Substitutions in a Nanobody Designed Against a Cupin Domain Protein

The target is a cupin domain protein from Pseudomonadota: MSSNAVHRDPDAIEEEVVEVSGQHRARYQMLFSADRTKTDSLTCGIAIVRPGEPLPLHRHAHAEVYFALAGAALVTVDGKDHELAEGQAIFIPGNLEHAVHAETEARLFFAFAADSYQEVRYVYLDDD

The starting nanobody, numbered sequentially rather than by an antibody scheme, is: EVQLVESGGGLVQAGGSLRLSCVASGISLSSDHMAWYRQPPGNERDWVATIIRDRTFYADSVKGRFTVSRDNAKNTLYLQMNSLEPEDTATYYCWDFRRVIWGQGTLVTVSS

Co-folded model of the target and the binder:
């Protein structure tokens, strides 16, 4: 449990790249996660969504919030499309399938009520 | 089993047109988010076009020249390519967002 503030500057944080289904890539900068920072209770980061690098349909038990820091994204939740403009937020209930597409690069702050990212189990349709 | 099979590639002269097809089996395309990608020889795979329900999106390099469409009765995704340029030479792949599945690809060669 951290007893001090933890300050993070995205300019000093390396992007993490995760392959999904071989050649598809998802990109993140992890701001707070107990395995990387002296923090608890909240896992937060910045998803970087580029044209041709969508976040494919997936679900996880934790609810999630997106806030569009830059650019705009099309967020599909439970089969319904939502246009998330710069400066807007969307709450995604736990276990609902969602995907994110962007025509130009979008940067989305994301947050989970979890100590670390490792606690958030992603389930993709092809895994079932 | 879910499969995506691309076809319609070939050799075409610059300025020409081709229509690529991607036939899906094991899934219905009417509800899926689909995309076309291409891989030029010796290069990484590039995004070309996306169709999400009734909305379409295009890479800047192909906008105005390529059109993605869907025929639900034939469970087929199409890419109409007009005003082809030598830089369009690549293996073209279709891709399904929900299944995270690639097809085998179809080669397009554009000669000057």
């Amino acid at each position: 449990m951290s007893s001090n503030a933890v300050h993070r500057d995205p300019d000093a944080i390396e992007e993490e790249v995760v392959e999904v289904s071989g050649q598809h890539r998802a990109r993140y900068q992890m701001l707070f996660s107990a395995d990387r920072t002296k923090t608890d209770s909240l896992t937060c980061g910045i998803a970087i969504v580029r044209p041709g690098e969508p976040l494919p349909l997936h679900r996880h038990a934790h609810a999630e919030v997106y806030f569009a820091l830059a650019g705009a994204a099309l967020v599909t939740v439970d089969g319904k499309d939502h246009e998330l403009a710069e400066g807007q937020a969307i709450f995604i209930p736990g276990n609902l399938e969602h995907a994110v597409h962007a025509e130009t690069e979008a940067r989305l702050f994301f947050a989970f009520a979890a100590d670390s990212y490792q606690e958030v189990r992603y389930v993709y349709l092809d895994d079932d | 089993e879910v499969q995506l099979v691309e076809s319609g590639g070939g050799l075409v002269q610059a300025g020409g047109s081709l229509r690529l097809s991607c036939v899906a089996s094991g899934i219905s395309l009417s509800s899926d988010h689909m995309a076309w990608y291409r891989q030029p020889p010796g290069n990484e795979r590039d995004w070309v076009a996306t169709i999400i329900r009734d909305r379409t999106f295009y890479a800047d390099s192909v906008k105005g020249r390529f059109t993605v469409s869907r025929d639900n009765a034939k469970n087929t995704l199409y890419l109409q390519m007009n005003s082809l340029e030598p830089e369009d030479t690549a293996t073209y792949y279709c891709w399904d967002f929900r299944r995270v599945i690639w097809g085998q690809g179809t080669l397009v060669t554009v000669s000057s």

All structures and effects described here are predictions from a structural model, plausible but untested by experiment.

Q: Can I order the nanobody with arginine 55 to phenylalanine without worrying about losing binding?

A: No, binding likely drops relative to the template, meaning the best design so far, here the starting one. Arg55 in CDR2 forms a salt bridge with target Glu83, and with Phe55 the model finds no reliable placement. In this sequence, the charge pair may help anchor the loop.

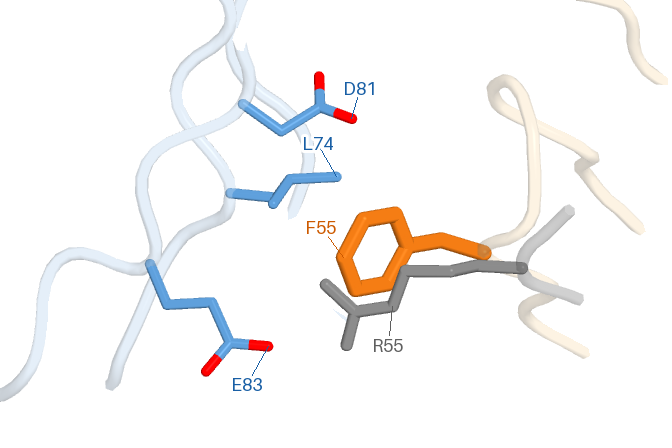
Arginine 55 to phenylalanine near target Leu74, Asp81 and Glu83, with the old side chain gray, the new one orange and target residues blue. Here and below, any dashes link polar atoms that lie close in one sampled model; a bond that most other predictions lack is treated as absent in the text.

Q: With threonine 50 to methionine and tyrosine 58 to phenylalanine, is binding tightened or loosened?

A: Greatly loosened, by the look of the prediction. In CDR2, Thr50 rests against target His101, while Tyr58 has no consistent contact. The new design docks only uncertainly. The longer methionine may crowd His101, though either substitution could be responsible.

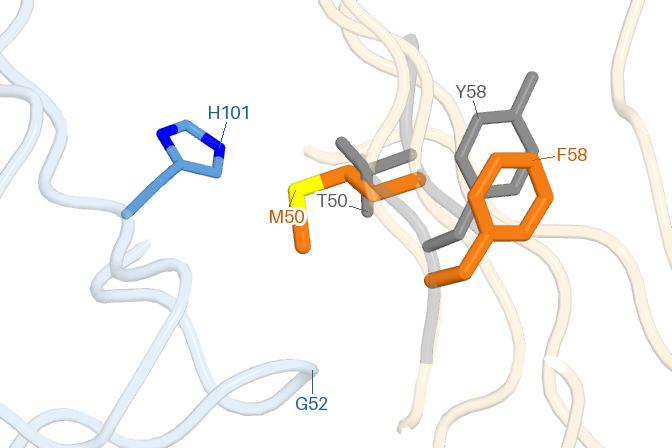
Threonine 50 to methionine and tyrosine 58 to phenylalanine, with target Gly52 and His101.

Q: Does binding rise after arginine 53 to histidine, arginine 98 to threonine and valine 100 to phenylalanine?

A: Yes, predicted binding rises sharply, and this design becomes the template. In CDR2, Arg53 forms a salt bridge with target Asp81 and a hydrogen bond to the Gly79 backbone; His53 instead lies against Asp81 and hydrogen bonds to it. In CDR3, Thr98 keeps the contact with target Leu57. Phe100 gives up valine's backbone hydrogen bond to target Ser21 but still touches Val20, Ser21 and Pro56, adding His24, Tyr124 and Asp126.

The nanobody also shifts: its His33 gains a hydrogen bond to target His101 and its Phe57 reaches Leu74, while its Arg45 loses a hydrogen bond to Gln23. The broad ring at 100 plausibly helps, but the substitutions share the credit.

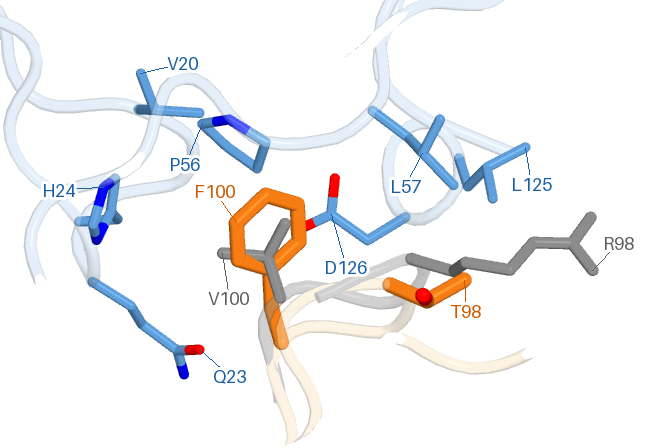
Valine 100 to phenylalanine and arginine 98 to threonine, with target Val20, His24, Pro56, Leu57 and Asp126.

Q: How would you characterise the impact of arginine 55 to leucine and phenylalanine 100 to asparagine on the bound state?

A: The modelled bound state is strongly destabilised. Arg55 now touches target Leu74 as well as pairing with Glu83, and Phe100 covers the patch around Pro56. Without them, no clear arrangement emerges. Leucine cannot form the salt bridge and asparagine offers little nonpolar surface, so both ends of the interface may suffer.

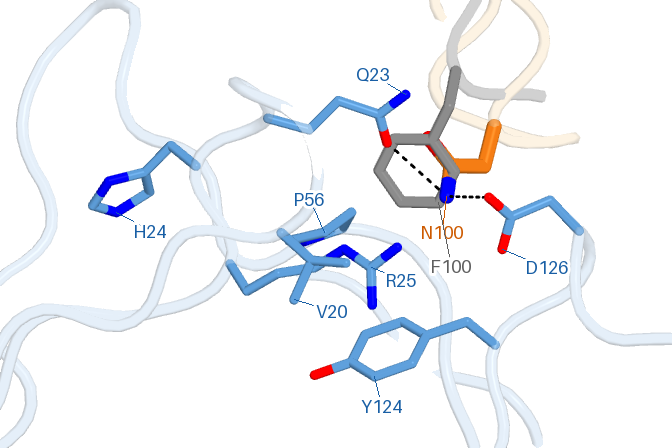
Phenylalanine 100 to asparagine, with target Val20, Pro56, Tyr124 and Asp126.

Q: Can I make histidine 33 to serine and phenylalanine 97 to isoleucine without losing binding?

A: No, binding likely drops steeply. His33 in CDR1 touches target Thr76 and hydrogen bonds to His101, while Phe97 in CDR3 meets His24, Pro54 and His101. The model cannot place the new design with confidence. Serine may be too short to reach His101, although the isoleucine could also contribute.

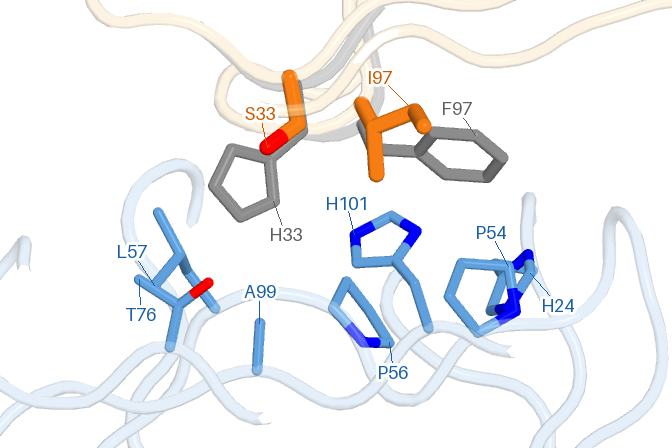
Histidine 33 to serine and phenylalanine 97 to isoleucine, laid onto the template's pose, with target Pro54, Thr76 and His101.

Q: Do threonine 98 to tyrosine and phenylalanine 100 to valine tighten or loosen binding?

A: They are predicted to loosen it considerably. The template's contacts from Thr98 to target Leu57 and from Phe100 to the Pro56 patch give way to an uncertain complex. Restoring valine probably shrinks the covered surface, and a rigid tyrosine ring may fit poorly beside Leu57.

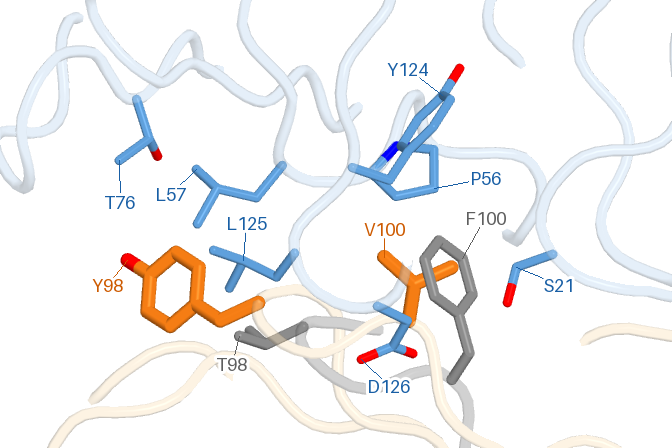
Threonine 98 to tyrosine and phenylalanine 100 to valine, with target Pro56, Leu57 and Tyr124.

Q: Determine whether binding rises after isoleucine 52 to methionine, phenylalanine 97 to leucine and isoleucine 101 to valine.

A: No, computed binding falls a long way. Ile52 in CDR2 sits against target Leu74 and His101, Phe97 also meets His101, and the nanobody's Ile101 only grazes Gln23. No dependable docking remains. All three substitutions stay hydrophobic, so shape may matter, perhaps because flexible methionine replaces a compact, branched side chain.

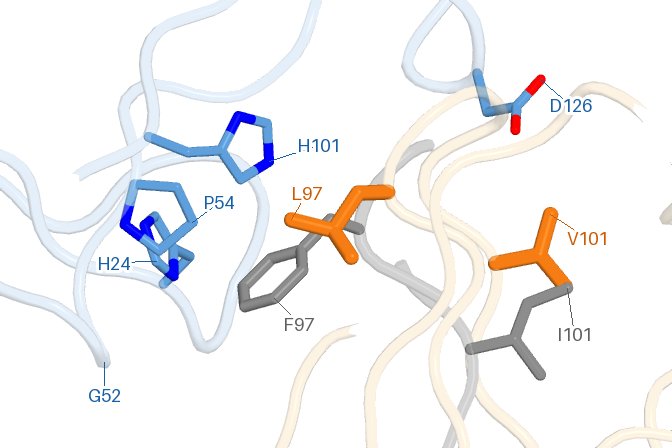
Phenylalanine 97 to leucine and isoleucine 101 to valine, with target His24, Pro54 and His101.

Q: What do threonine 50 to aspartate, isoleucine 52 to lysine and tryptophan 95 to tyrosine do to the bound state?

A: They are expected to destabilise it severely. Thr50 brushes target His101, Ile52 contacts Leu74 and His101, and Trp95 in CDR3 leans on Gln23. The new design finds no settled position. Burying charges near Leu74 and His101 is probably costly, and the smaller ring at 95 may add to the loss.

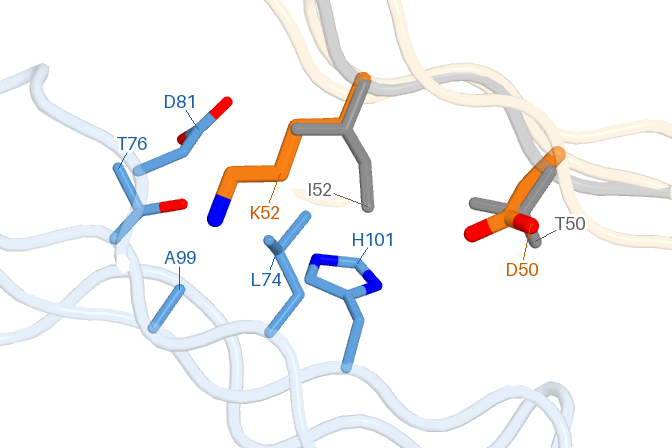
Threonine 50 to aspartate and isoleucine 52 to lysine, laid onto the template's pose, with target Leu74 and His101.

Q: Can I order arginine 55 to phenylalanine on the current template without worrying about losing binding?

A: Yes, binding should improve greatly, and this design becomes the template. Arg55 touches target Leu74 and pairs with Glu83; Phe55 surrenders the salt bridge but lies across Leu74, Asp81 and Glu83. A flat ring seems to suit the leucine and the carbon stems of those acidic side chains. The same substitution is predicted to hurt the starting design, so its value depends on the substitutions at 53, 98 and 100, perhaps through the shifted pose.

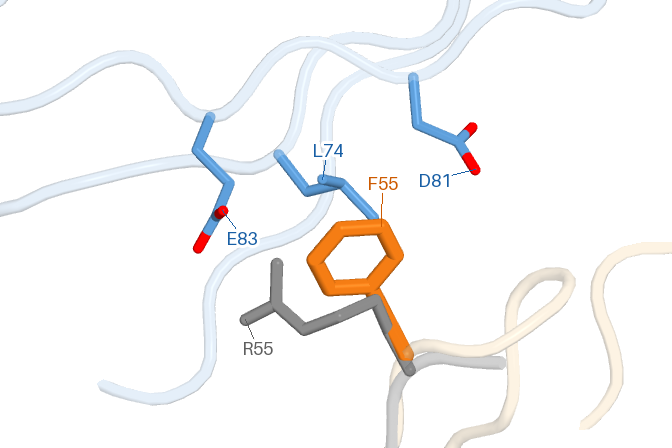
Arginine 55 to phenylalanine, with target Leu74, Asp81 and Glu83.

Q: With phenylalanine 55 to tyrosine, phenylalanine 57 to arginine and phenylalanine 100 to glutamine, is binding tightened or loosened?

A: Much loosened, going by the model, which yields no trustworthy complex. Phe55 covers the target's Leu74 patch, Phe57 in CDR2 spans Leu74, His101, Ala102 and Glu103, and Phe100 meets Val20, Pro56 and Tyr124. Making all three more polar likely sacrifices hydrophobic packing, though no single substitution can be blamed.

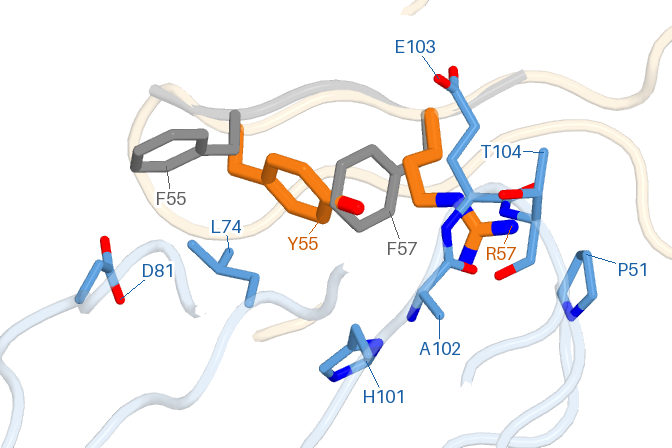
Phenylalanine 55 to tyrosine and phenylalanine 57 to arginine, laid onto the template's pose, with target Leu74, Asp81, His101 and Glu103.

Q: Does binding rise after threonine 50 to serine and phenylalanine 57 to tryptophan?

A: No, it is predicted to fall. Ser50 loses threonine's faint contact with target His101, while Trp57 touches the same residues as Phe57. Elsewhere, the nanobody's Trp102 gains contact with target Gln23, but its Tyr58 loses a backbone hydrogen bond to Glu103. The larger ring may nudge its neighbour out of position.

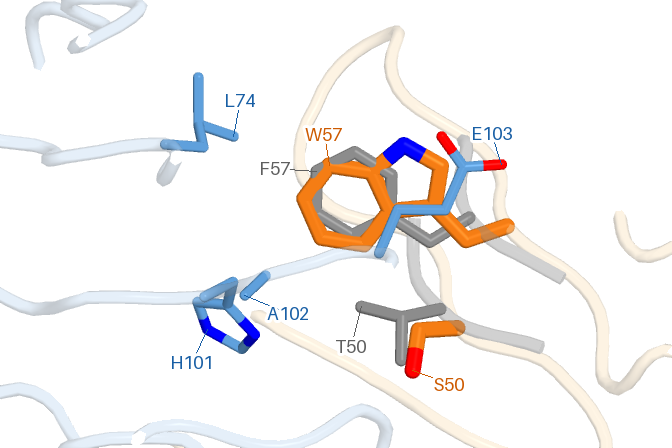
Threonine 50 to serine and phenylalanine 57 to tryptophan, with target Leu74, His101, Ala102 and Glu103.

Q: How would you characterise the impact of phenylalanine 100 to tyrosine?

A: The computed bound state is heavily destabilised. Phe100 contacts target Val20, Pro56 and Tyr124. Tyr100 keeps only Pro56 of these, meeting Gln23, Arg25 and Asp126 instead, with a hydrogen bond to Arg25 and a backbone one to Gln23. The nanobody's Phe57 also loses target Ala102. The hydroxyl may draw the ring away from its nonpolar partners, though the contacts hardly explain so large a loss.

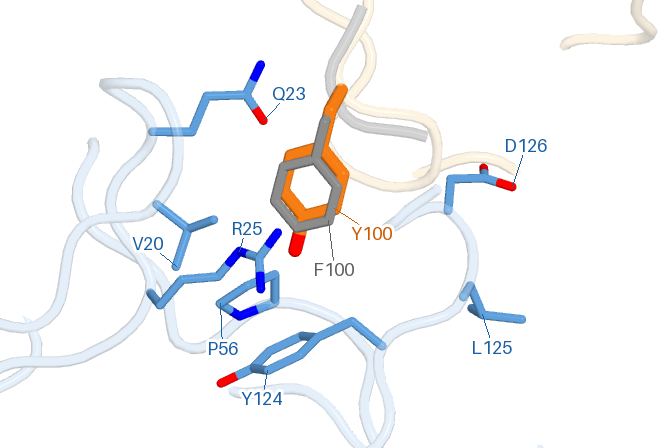
Phenylalanine 100 to tyrosine, with target Val20, Gln23, Arg25, Pro56 and Tyr124.

Q: Can I make histidine 33 to lysine without losing binding?

A: No, binding likely drops sharply. His33 nestles among target Leu57, Thr76 and His101, hydrogen bonding to the last. With Lys33, the docking becomes uncertain. This lone substitution suggests that the site prefers a compact, hydrogen-bonding ring to a long, charged chain.

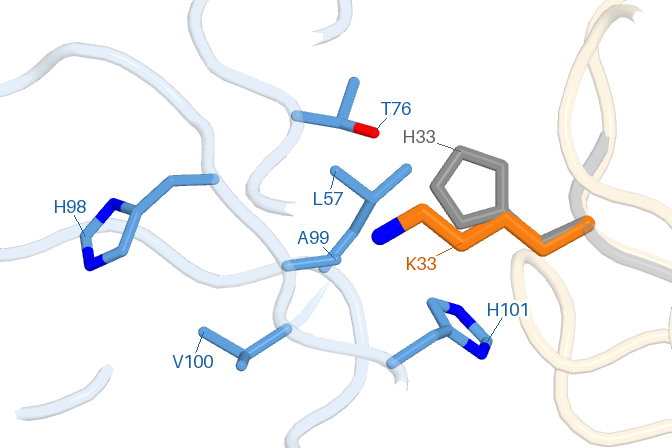
Histidine 33 to lysine, laid onto the template's pose, with target Leu57, Thr76 and His101.

Q: Do threonine 50 to tyrosine, phenylalanine 55 to leucine and isoleucine 101 to serine tighten or loosen binding?

A: They loosen it greatly, by the look of the model. Thr50 skims target His101, Phe55 covers Leu74, Asp81 and Glu83, and the nanobody's Ile101 has no lasting contact. The new design lacks a convincing placement. Tyrosine may be too bulky at 50, and leucine may cover too little at 55.

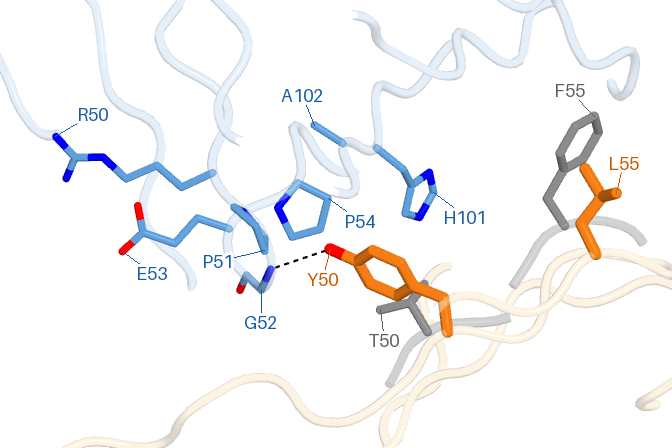
Threonine 50 to tyrosine and phenylalanine 55 to leucine, with target Pro51, Gly52, Pro54 and His101.

Q: Determine whether binding rises after isoleucine 52 to valine and phenylalanine 97 to asparagine.

A: Yes, predicted binding rises, and this design becomes the template. Val52 retains isoleucine's contacts with target Leu74 and His101. Where Phe97 presses on Pro54 and His101, Asn97 only brushes them and Pro56, and the nanobody's Phe57 loses target Ala102. Smaller side chains may ease crowding around His101, but the contacts do not show why the pair helps.

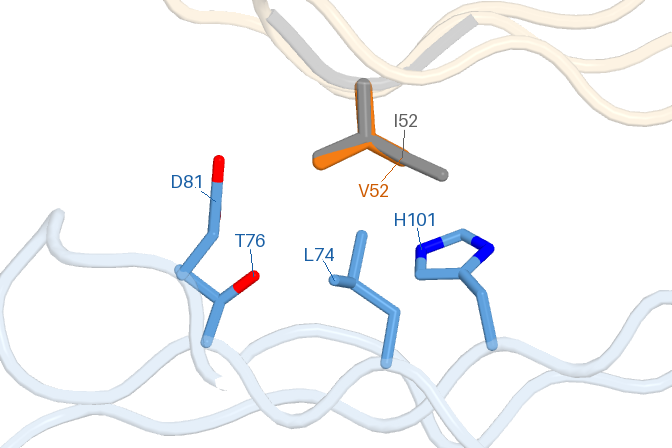
Isoleucine 52 to valine, with target Leu74, Thr76, Asp81 and His101.

Q: What do phenylalanine 55 to leucine and asparagine 97 to arginine do to the bound state?

A: They are predicted to destabilise it markedly, leaving no well-defined complex. Leucine removes the ring lying over target Leu74, Asp81 and Glu83. Arginine brings length and charge where Asn97 lightly meets target Pro54, Pro56 and His101. Either could be the cause, since leucine at 55 always comes with other substitutions.

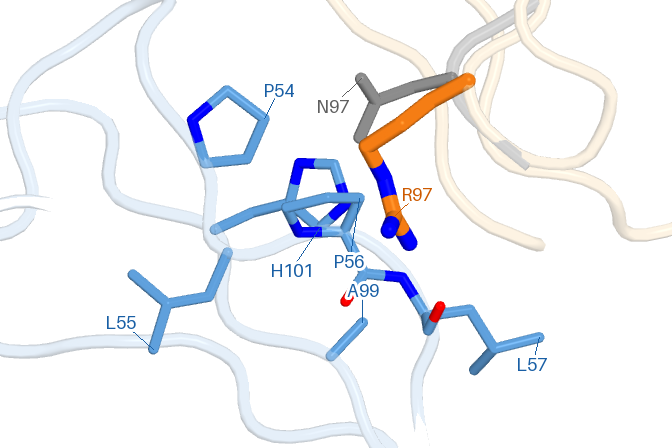
Asparagine 97 to arginine, laid onto the template's pose, with target Pro54, Pro56 and His101.

Q: Can I order phenylalanine 55 to tryptophan without worrying about losing binding?

A: Yes, binding should hold steady, and the template stays as it is. Like Phe55, Trp55 lies against target Leu74, Asp81 and Glu83. The site appears to have room for a larger ring without rewarding it.

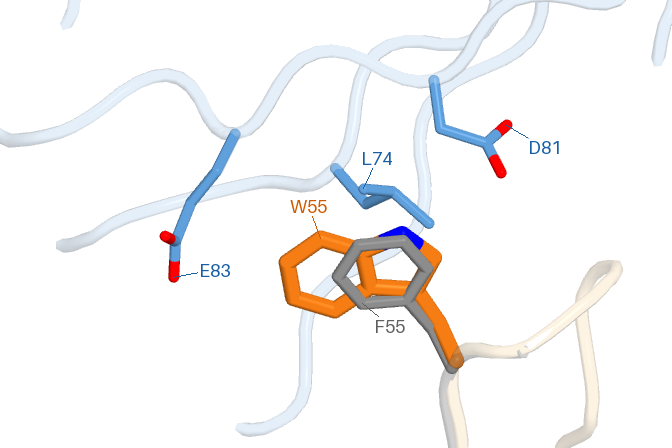
Phenylalanine 55 to tryptophan, with target Leu74, Asp81 and Glu83.

The best design carries Val52, His53, Phe55, Asn97, Thr98 and Phe100, and is predicted to bind far better than the starting nanobody: EVQLVESGGGLVQAGGSLRLSCVASGISLSSDHMAWYRQPPGNERDWVATIVHDFTFYADSVKGRFTVSRDNAKNTLYLQMNSLEPEDTATYYCWDNTRFIWGQGTLVTVSS

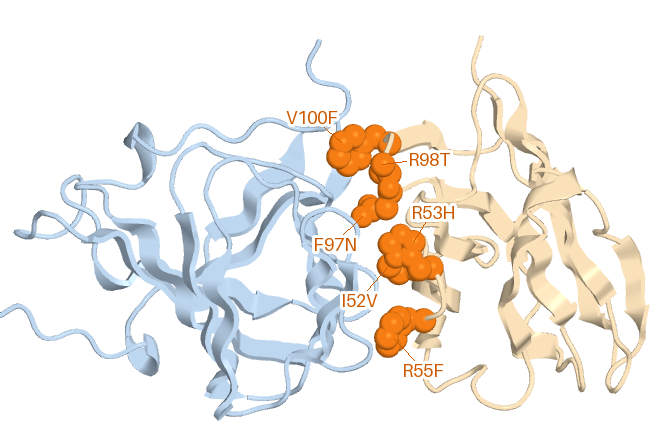
The final complex, with the target pale blue, the nanobody pale orange and side chains that differ from the start as orange spheres.

The predictions favor a binder that covers the target's strands around Leu74 and His101 with rings and compact side chains. That means histidine at 33 to hydrogen bond with His101, valine at 52 and phenylalanine at 57 against Leu74 and His101, and histidine at 53 to meet Asp81. With the substitutions at 53, 98 and 100 in place, position 55 prefers phenylalanine or tryptophan. In CDR3, they favor phenylalanine at 100 against target Pro56 and Tyr124, alongside asparagine at 97 and threonine at 98, neither tested alone.

Supporting contacts come from the nanobody's Tyr37 and Trp47 at target Gly52, Tyr58 and Lys63 at Glu103, and Trp95 and Trp102 at Gln23. The predictions argue against lysine at 33 and tyrosine at 100 and, less directly, against replacing Thr50, placing leucine at 55, or bringing long, charged side chains up to the target's His101.